# Side-chain edits to a nanobody against a RelE/ParE toxin

A binder to this site must cover exposed aliphatic and aromatic side chains while accommodating the amides and positive charges among them. The surface, mostly helical, belongs to a type II toxin-antitoxin system RelE/ParE family toxin from Bacteroidota.

Target: MRYKLIIQPEVFEDIQQGIDWYNSRQKGLGKRFFNAVQHEYKTLRVNPGFQVRYDEVKCLPVKKFPYMIHYYINEESKTVVIMGVINTYLNPSIWEKRTGKIN

Starting nanobody: EVQLLESGGGLVQPGGSLRLSCAASGRSSLLYNMGWFRQAPGKGREFVATIELFDGNTYYGDSVKGRFTISRDNSKNTAYLQMNSLRAEDTAVYYCAATHVAADDPSDESEYEYWGQGTQVTVSS

In silico complex, binder last:
């Protein structure tokens, strides 16, 4: 069974900022970052877990990069809503602001 | 929201060539796949070609390999389908399709989030 992914507008900006950062470090590294995010989308389509609370925001690490995908699951529509792709170590208050939109 | 605009369809003789274009607009940054499907009268939708916009990898349906070439211009968010050696069997409405999420099976139409309205290609003597 597959979930439909809905990507919130802020996430495209998150990903683009990450791509630009990694490209500024090494040519082609932004592409590797973007593909790593795409790989985690595959996991979320098949096995995102389950929603314990209506307003719970879940996290999935992006392998090889210090980023987390923040998401929640709507079981009624079989949809995973991607809320953010956020660097784990840079600023917890940004993470808290986005997760607080639901709480 | 992404909008896809196809162009380049028309009437052509067997053995001729056409070039289709698909321009993406709106929230078109970070599209991962762009491609074409086609539907002939009385038939289901058939996979034609797709390109991965970041990696450049291309995939083709068996009926068009060697005759059609898909390419991209990322600066214009546009994909192109060069169709050579056209046959009557290529007559169909050609639909551009795109998605932000990498396709597991690029030939599966359910992988694509956005669709154009289609452009008619007619191959007739």
């Amino acid at each position: 069974m597959r979930y439909k992914l809905i990507i919130q507008p802020e996430v495209f900006e998150d990903i683009q900022q990450g791509i630009d950062w990694y490209n500024s470090r090494q040519k082609g590294l932004g592409k590797r970052f973007f593909n790593a995010v795409q790989h985690e989308y595959k996991t979320l389509r098949v096995n995102p877990g389950f929603q314990v609370r209506y307003d719970e925001v879940k996290c999935l690490p992006v392998k090889k990069f210090p980023y987390m995908i923040h998401y929640y699951i709507n079981e009624e529509s079989k949809t995973v809503v991607i809320m953010g792709v956020i660097n784990t170590y840079l600023n917890p208050s940004i993470w808290e602001k986005r997760t607080g939109k639901i709480n | 929201e992404v909008q896809l605009l196809e162009s380049g369809g028309g009437l052509v003789q067997p053995g001729g060539s056409l070039r289709l274009s698909c321009a993406a607009s709106g929230r078109s940054s970070l599209l991962y796949n762009m491609g074409w499907f086609r539907q002939a009268p009385g038939k289901g939708r058939e996979f034609v070609a797709t390109i991965e916009l970041f990696d450049g990898n291309t995939y083709y349906g068996d009926s068009v390999k060697g005759r059609f070439t898909i390419s991209r211009d990322n600066s214009k968010n546009t994909a192109y389908l060069q169709m050579n050696s056209l046959r009557a069997e290529d007559t169909a409405v050609y639909y551009c399709a795109a998605t932000h999420v990498a396709a597991d099976d690029p030939s599966d139409e359910s992988e694509y989030e956005y669709w154009g309205q289609g452009t008619q290609v007619t191959v007739s003597s």

Every structure and binding outcome here is computed, not measured. Numbering is sequential along each chain. Edited residues belong to the binder, and their contact partners to the target.

## Step 1: Leu30→Phe + Glu113→Tyr

Leu30 in CDR1 lies against target Phe12, Ile15 and Phe34; Glu113 in CDR3 grazes Leu5. Predicted binding is reduced, so the starting design stays. Phe30 trades Ile15 and Phe34 for Gln16, perhaps costing more than Tyr113 gains by touching Lys4 and hydrogen-bonding to the Leu5 backbone.

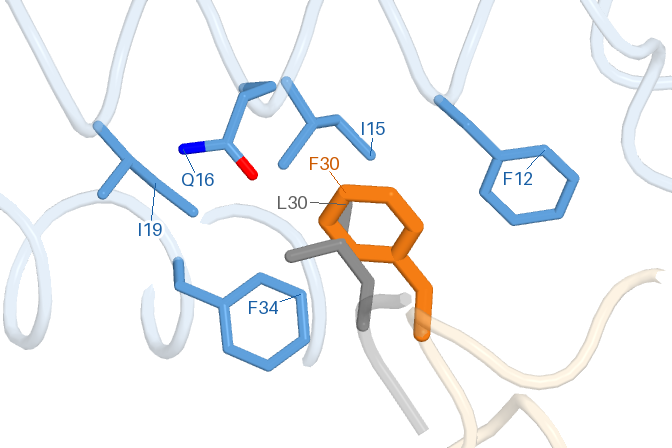
Leu30→Phe, old side chain gray and new orange, with target Phe12, Ile15, Gln16 and Phe34 in blue. The close-ups each come from a single predicted structure, whose polar contacts are dashed; the text follows the consensus of the predictions, so the two can differ.

## Step 2: His100→Tyr + Val101→Ile

In CDR3, His100 touches target Phe12 and makes a backbone hydrogen bond with Gln38; Val101 meets Leu5 and Tyr41. Predicted binding is essentially unchanged, and neither edit is kept. Tyr100 reproduces histidine's contacts, while the longer Ile101 also reaches Arg45.

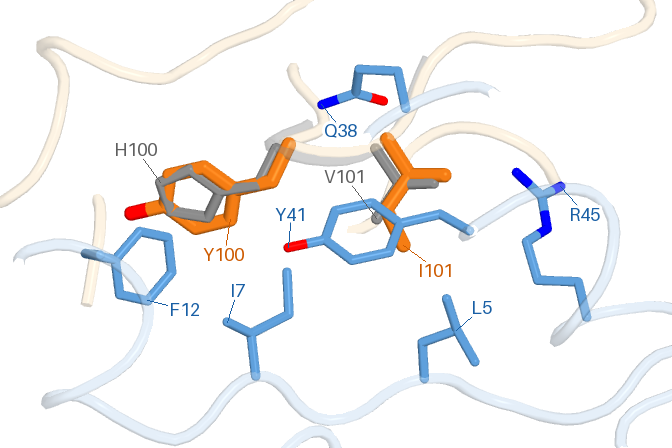
His100→Tyr + Val101→Ile with target Leu5, Phe12, Gln38 and Tyr41.

## Step 3: Arg27→Trp + Leu30→Tyr

Arg27 in CDR1 rests on target Pro9 and Phe12, and Leu30 on Phe12, Ile15 and Phe34. The pair is predicted to be damaging. Trp27 keeps both partners, but Tyr30 exchanges Ile15 and Phe34 for Gln16, suggesting that a ring fits less well than leucine.

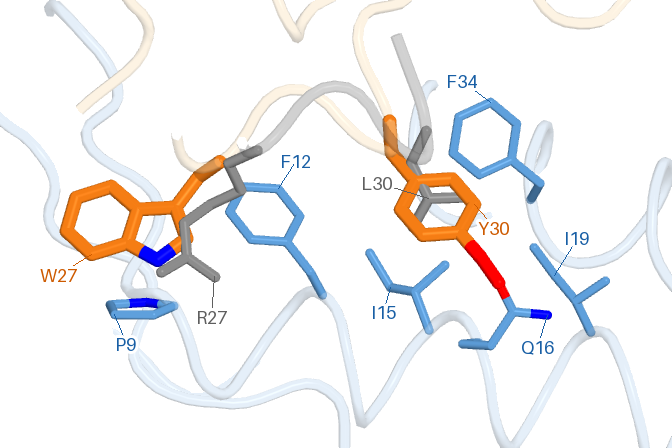
Arg27→Trp + Leu30→Tyr with target Pro9, Phe12 and Gln16.

## Step 4: Leu30→Trp + Phe54→Leu

Phe54 in CDR2 covers target Ile19, Lys31 and Phe34, sharing the last with binder Leu30. Predicted binding is greatly reduced. The binder cannot be placed reliably, so contacts offer no explanation.

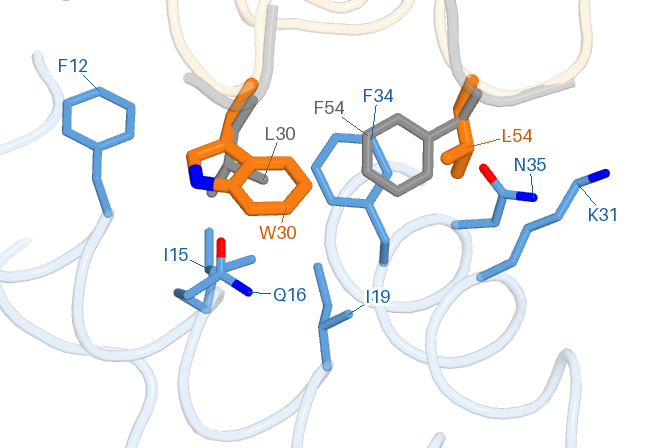
Leu30→Trp + Phe54→Leu with target Phe12, Ile19, Lys31 and Phe34.

## Step 5: Phe54→Trp + Ala103→Pro

Phe54 sits on target Ile19, Lys31 and Phe34, while Ala103 in CDR3 has no consistent partner. Predicted binding is improved, and both edits carry forward. Trp54 keeps those contacts and adds a backbone hydrogen bond with Lys31; Pro103 only brushes Arg45. The larger ring or a stiffer loop may outweigh losses elsewhere, including binder Tyr32's hydrogen bond to Asn35 and binder Asp104's salt bridge to Lys42.

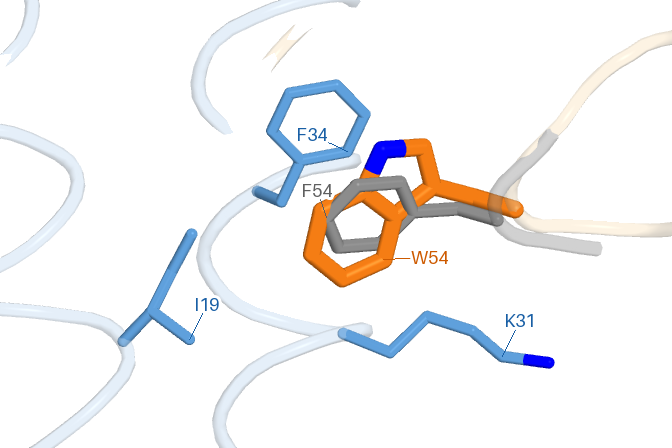
Phe54→Trp with target Ile19, Lys31 and Phe34.

## Step 6: His100→Tyr + Ala102→Val

His100 contacts target Phe12 and Gln38; Ala102 in CDR3 forms backbone hydrogen bonds with Gln38 and Arg45. The combination is predicted to be advantageous and joins the best design so far. These contacts persist, and Val102 adds packing against Gln38 and Lys42. Its branched side chain plausibly fills spare space, though Tyr100 may also contribute.

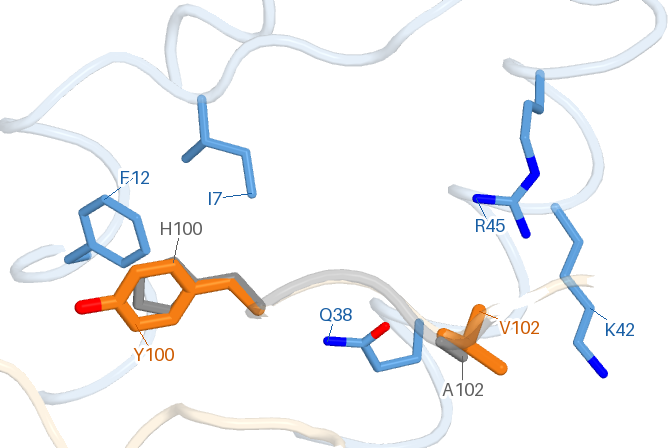
His100→Tyr + Ala102→Val with target Phe12, Gln38, Lys42 and Arg45.

## Step 7: Trp54→Asp + Tyr100→Phe

Trp54 spans target Ile19, Lys31 and Phe34, and Tyr100 meets Phe12 and Gln38. These edits are predicted to be severely damaging. Phe100 preserves both contacts, but Asp54 retains only Lys31. A small carboxylate is probably poor cover for this hydrophobic patch.

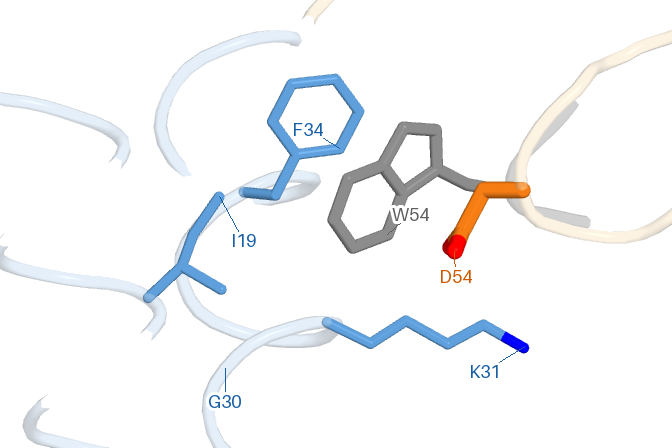
Trp54→Asp with target Ile19, Lys31 and Phe34.

## Step 8: Leu30→Lys + Trp54→Ser

Together, Leu30 and Trp54 cover target Phe12, Ile15, Ile19, Lys31 and Phe34. Predicted binding is sharply reduced. Lys30 keeps only Phe12, Ser54 has no stable contact, and the binder shifts, its Asp55 losing a salt bridge to Lys31. Losing two hydrophobic anchors likely explains the movement.

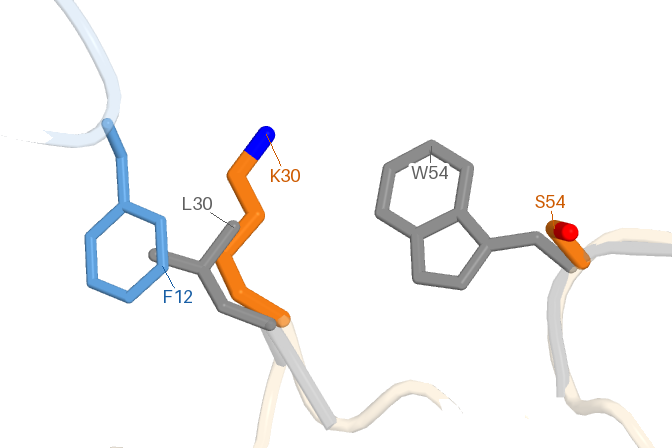
Leu30→Lys + Trp54→Ser with target Phe12, the old binder overlaid on the new pose.

## Step 9: Leu30→Phe + Asp104→Asn

Leu30 touches target Phe12, Ile15 and Phe34; Asp104 in CDR3 now forms salt bridges with Arg2 and Arg45. The result is much reduced predicted binding. Phe30 keeps its partners this time and adds Gln16, whereas neutral Asn104 merely skims Lys42 and Val46. Lost charge pairing is a likely cause, although Phe30 may share responsibility.

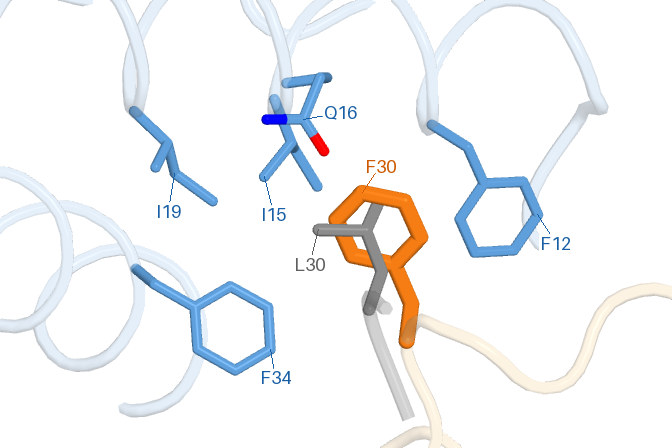
Leu30→Phe with target Phe12, Ile15, Gln16 and Phe34.

## Step 10: Tyr32→Ala + Tyr100→Val

Tyr32 in CDR1 leans on target Phe34 and Gln38, and Tyr100 on Phe12. Removing both rings is predicted to be very damaging. Val100 keeps tyrosine's partners, but Ala32 scarcely reaches its own. The smaller side chains probably bury less surface.

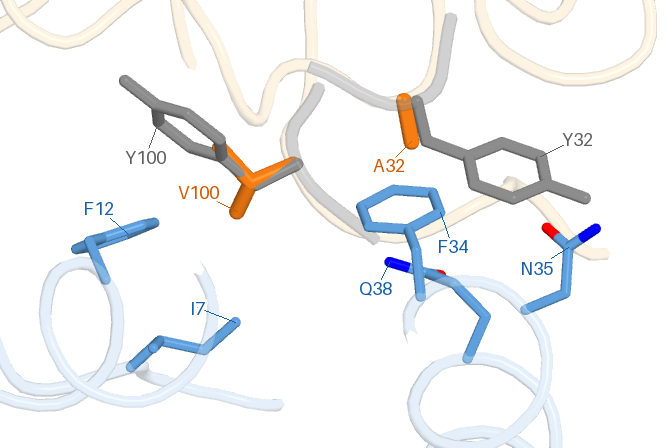
Tyr32→Ala + Tyr100→Val with target Phe12, Phe34 and Gln38.

## Step 11: Leu31→Phe + Trp54→Met

Leu31 in CDR1 grazes target Phe34, which Trp54 covers along with Ile19 and Lys31. Predicted binding is strongly reduced. Phe31 remains peripheral, Met54 loses Ile19 and the backbone hydrogen bond, and binder Asp55 loses its salt bridge. Hydrophobicity alone seems unable to replace a broad, rigid ring.

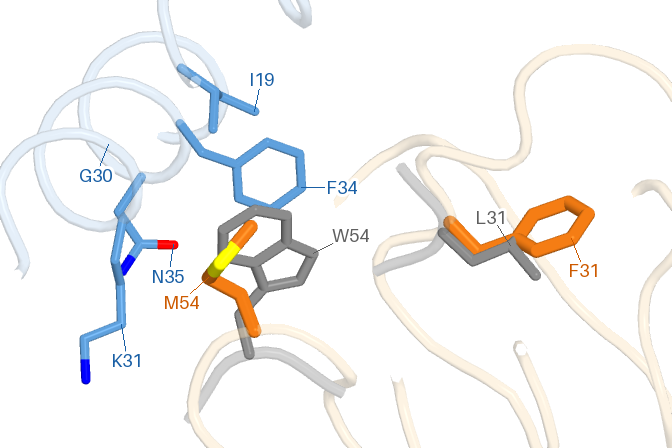
Leu31→Phe + Trp54→Met with target Ile19, Lys31 and Phe34.

## Step 12: Asn33→Glu + Val101→Ile

Asn33 in CDR1 makes no lasting contact, while Val101 now touches target Ile7 and Tyr41. This pair is predicted to be advantageous and enters the best design so far. Ile101 adds Leu5, perhaps filling the space better, and Glu33 finds no regular partner. Since Ile101 accompanies no gain in step 2, the background or Glu33's charge may matter too.

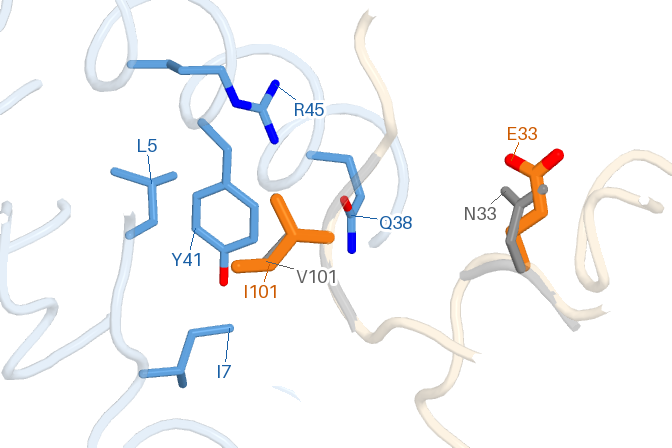
Asn33→Glu + Val101→Ile with target Leu5, Ile7 and Tyr41.

## Step 13: Trp54→Phe + Tyr100→Lys

Trp54 lies across target Ile19, Lys31 and Phe34, with Tyr100 against Phe12. Predicted binding is heavily reduced. Phe54 leaves the hydrophobic pair for Arg32 and Asn35 and loses the backbone hydrogen bond. Lys100 retains its contacts, but its charge may suit Phe12 poorly.

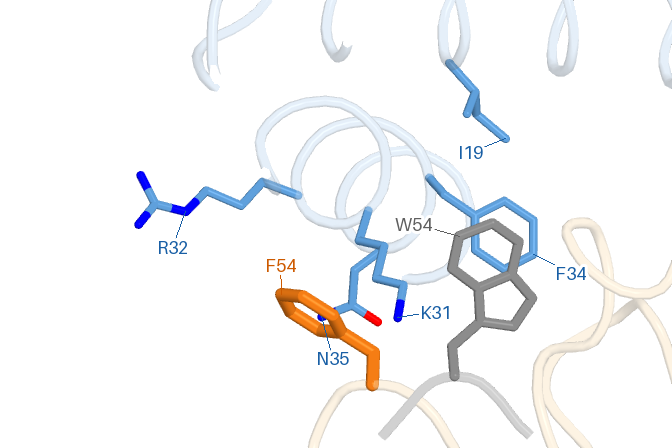
Trp54→Phe with target Ile19, Lys31, Arg32, Phe34 and Asn35.

## Step 14: Tyr100→Leu + Asp104→Tyr

Tyr100 contacts target Phe12 and Gln38, and Asp104 pairs with Arg2 and Arg45. The edits are predicted to be highly damaging. Leu100 keeps the same partners; Tyr104 rests against Arg2 and Val46, packing that probably cannot replace two salt bridges.

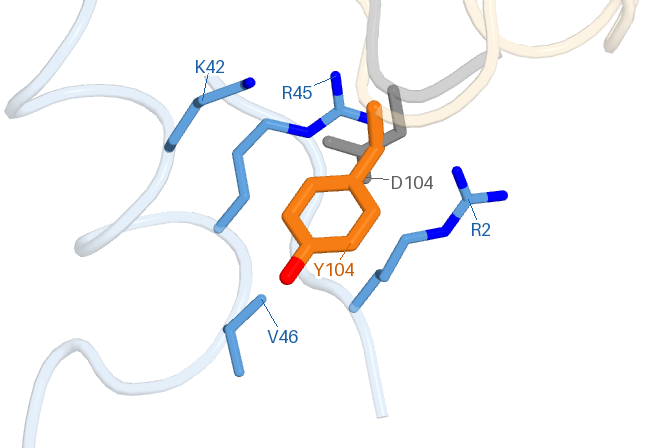
Asp104→Tyr with target Arg2, Arg45 and Val46.

## Step 15: Tyr100→Lys + Glu111→Asp

Tyr100 sits against target Phe12, while Glu111 in CDR3 forms a salt bridge with Arg2. Predicted binding is greatly reduced. Both replacements keep their contacts, though binder Arg27 loses Phe12. The contacts explain little; partly burying lysine's charge is one possible cost.

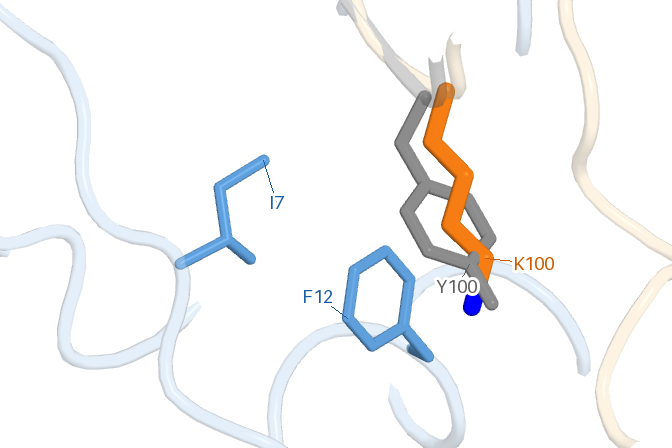
Tyr100→Lys with target Ile7 and Phe12.

## Step 16: Trp54→Phe + Asp104→Trp

Trp54 meets target Ile19, Lys31 and Phe34; Asp104 bridges Arg2 and Arg45. This combination is predicted to be damaging. Phe54 retains the packing without the hydrogen bond, and Trp104 swaps the salt bridges for contact with Lys42 and Val46, which may partly compensate.

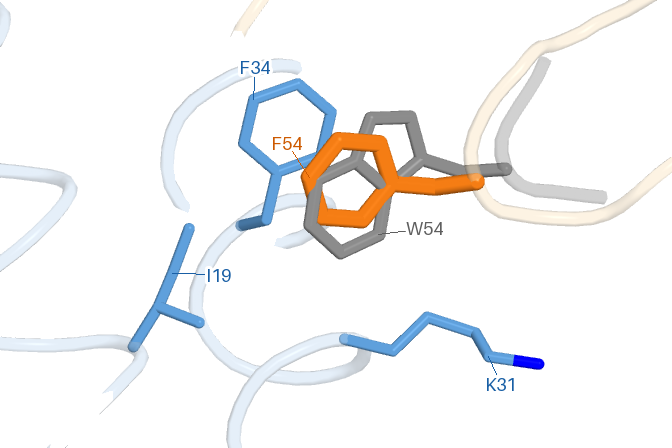
Trp54→Phe with target Ile19, Lys31 and Phe34.

## Step 17: Trp54→Phe + Asp104→Gly

Trp54 again starts on target Ile19, Lys31 and Phe34, and Asp104 on the two arginines. Here predicted binding is drastically reduced. Phe54 holds only Phe34, and Gly104 hardly reaches Arg45, suggesting weaker anchoring in both loops.

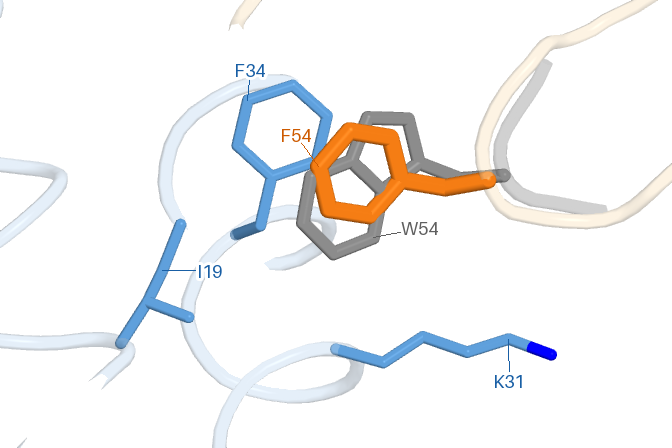
Trp54→Phe beside target Ile19, Lys31 and Phe34.

## Step 18: Trp54→Phe + Val102→Pro

Trp54 covers the same three target residues; Val102 touches Gln38 and Lys42 and makes backbone hydrogen bonds with Gln38 and Arg45. The pair is predicted to be severely damaging. Pro102 touches Tyr41 and Lys42 but loses the Gln38 bond, presumably because proline lacks a backbone NH. Phe54 loses Ile19 and the Lys31 hydrogen bond, and binder Asp55 loses its links to Lys31 and Asn35.

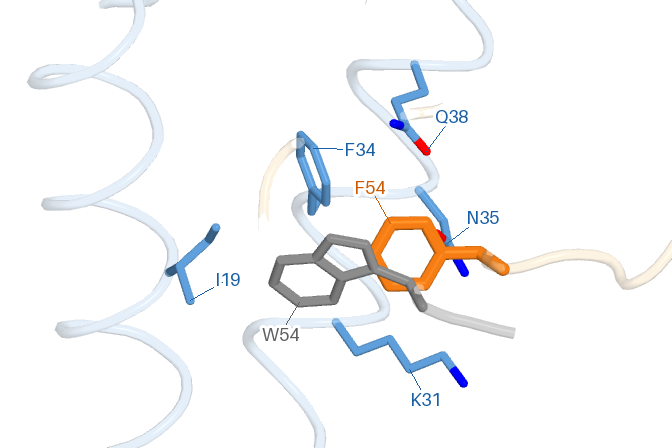
Trp54→Phe with target Ile19, Lys31, Phe34 and Asn35.

## What this target wants from a binder

The best design overall comes from step 12 and carries Asn33→Glu + Phe54→Trp + His100→Tyr + Val101→Ile + Ala102→Val + Ala103→Pro. Its interface is confidently modelled, and predicted binding is greatly improved over the start.

Final nanobody: EVQLLESGGGLVQPGGSLRLSCAASGRSSLLYEMGWFRQAPGKGREFVATIELWDGNTYYGDSVKGRFTISRDNSKNTAYLQMNSLRAEDTAVYYCAATYIVPDDPSDESEYEYWGQGTQVTVSS

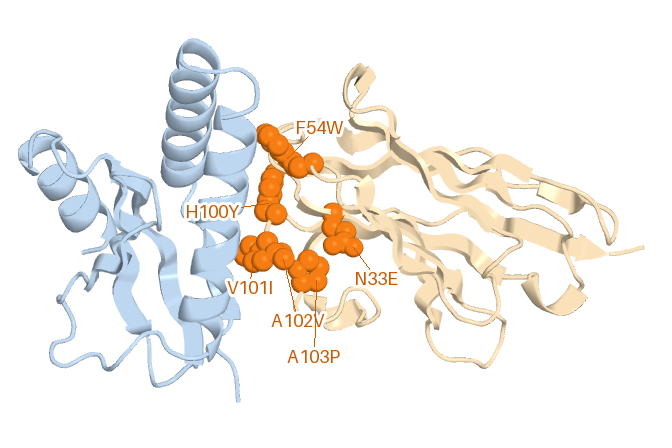
The final complex, target pale blue and binder pale orange, with side chains that differ from the start as orange spheres.

Because edits come in pairs, individual preferences are inferences. The predictions favor covering target Phe12, Ile19 and Phe34 with leucine at binder position 30, tryptophan at 54 and tyrosines at 32 and 100. They favor branched hydrophobic residues in CDR3: Ile101 against target Leu5, Ile7 and Tyr41, and Val102 with its backbone bonded to Gln38 and Arg45. Binder acids meet the surrounding charges, Asp104 pairing with Arg2 and Arg45, Glu111 with Arg2, and Asp55 with Lys31.

The predictions disfavor designs with rings or lysine at binder position 30, smaller residues at 32 or 54, lysine or aliphatic residues at 100, proline at 102, or no negative charge at 104.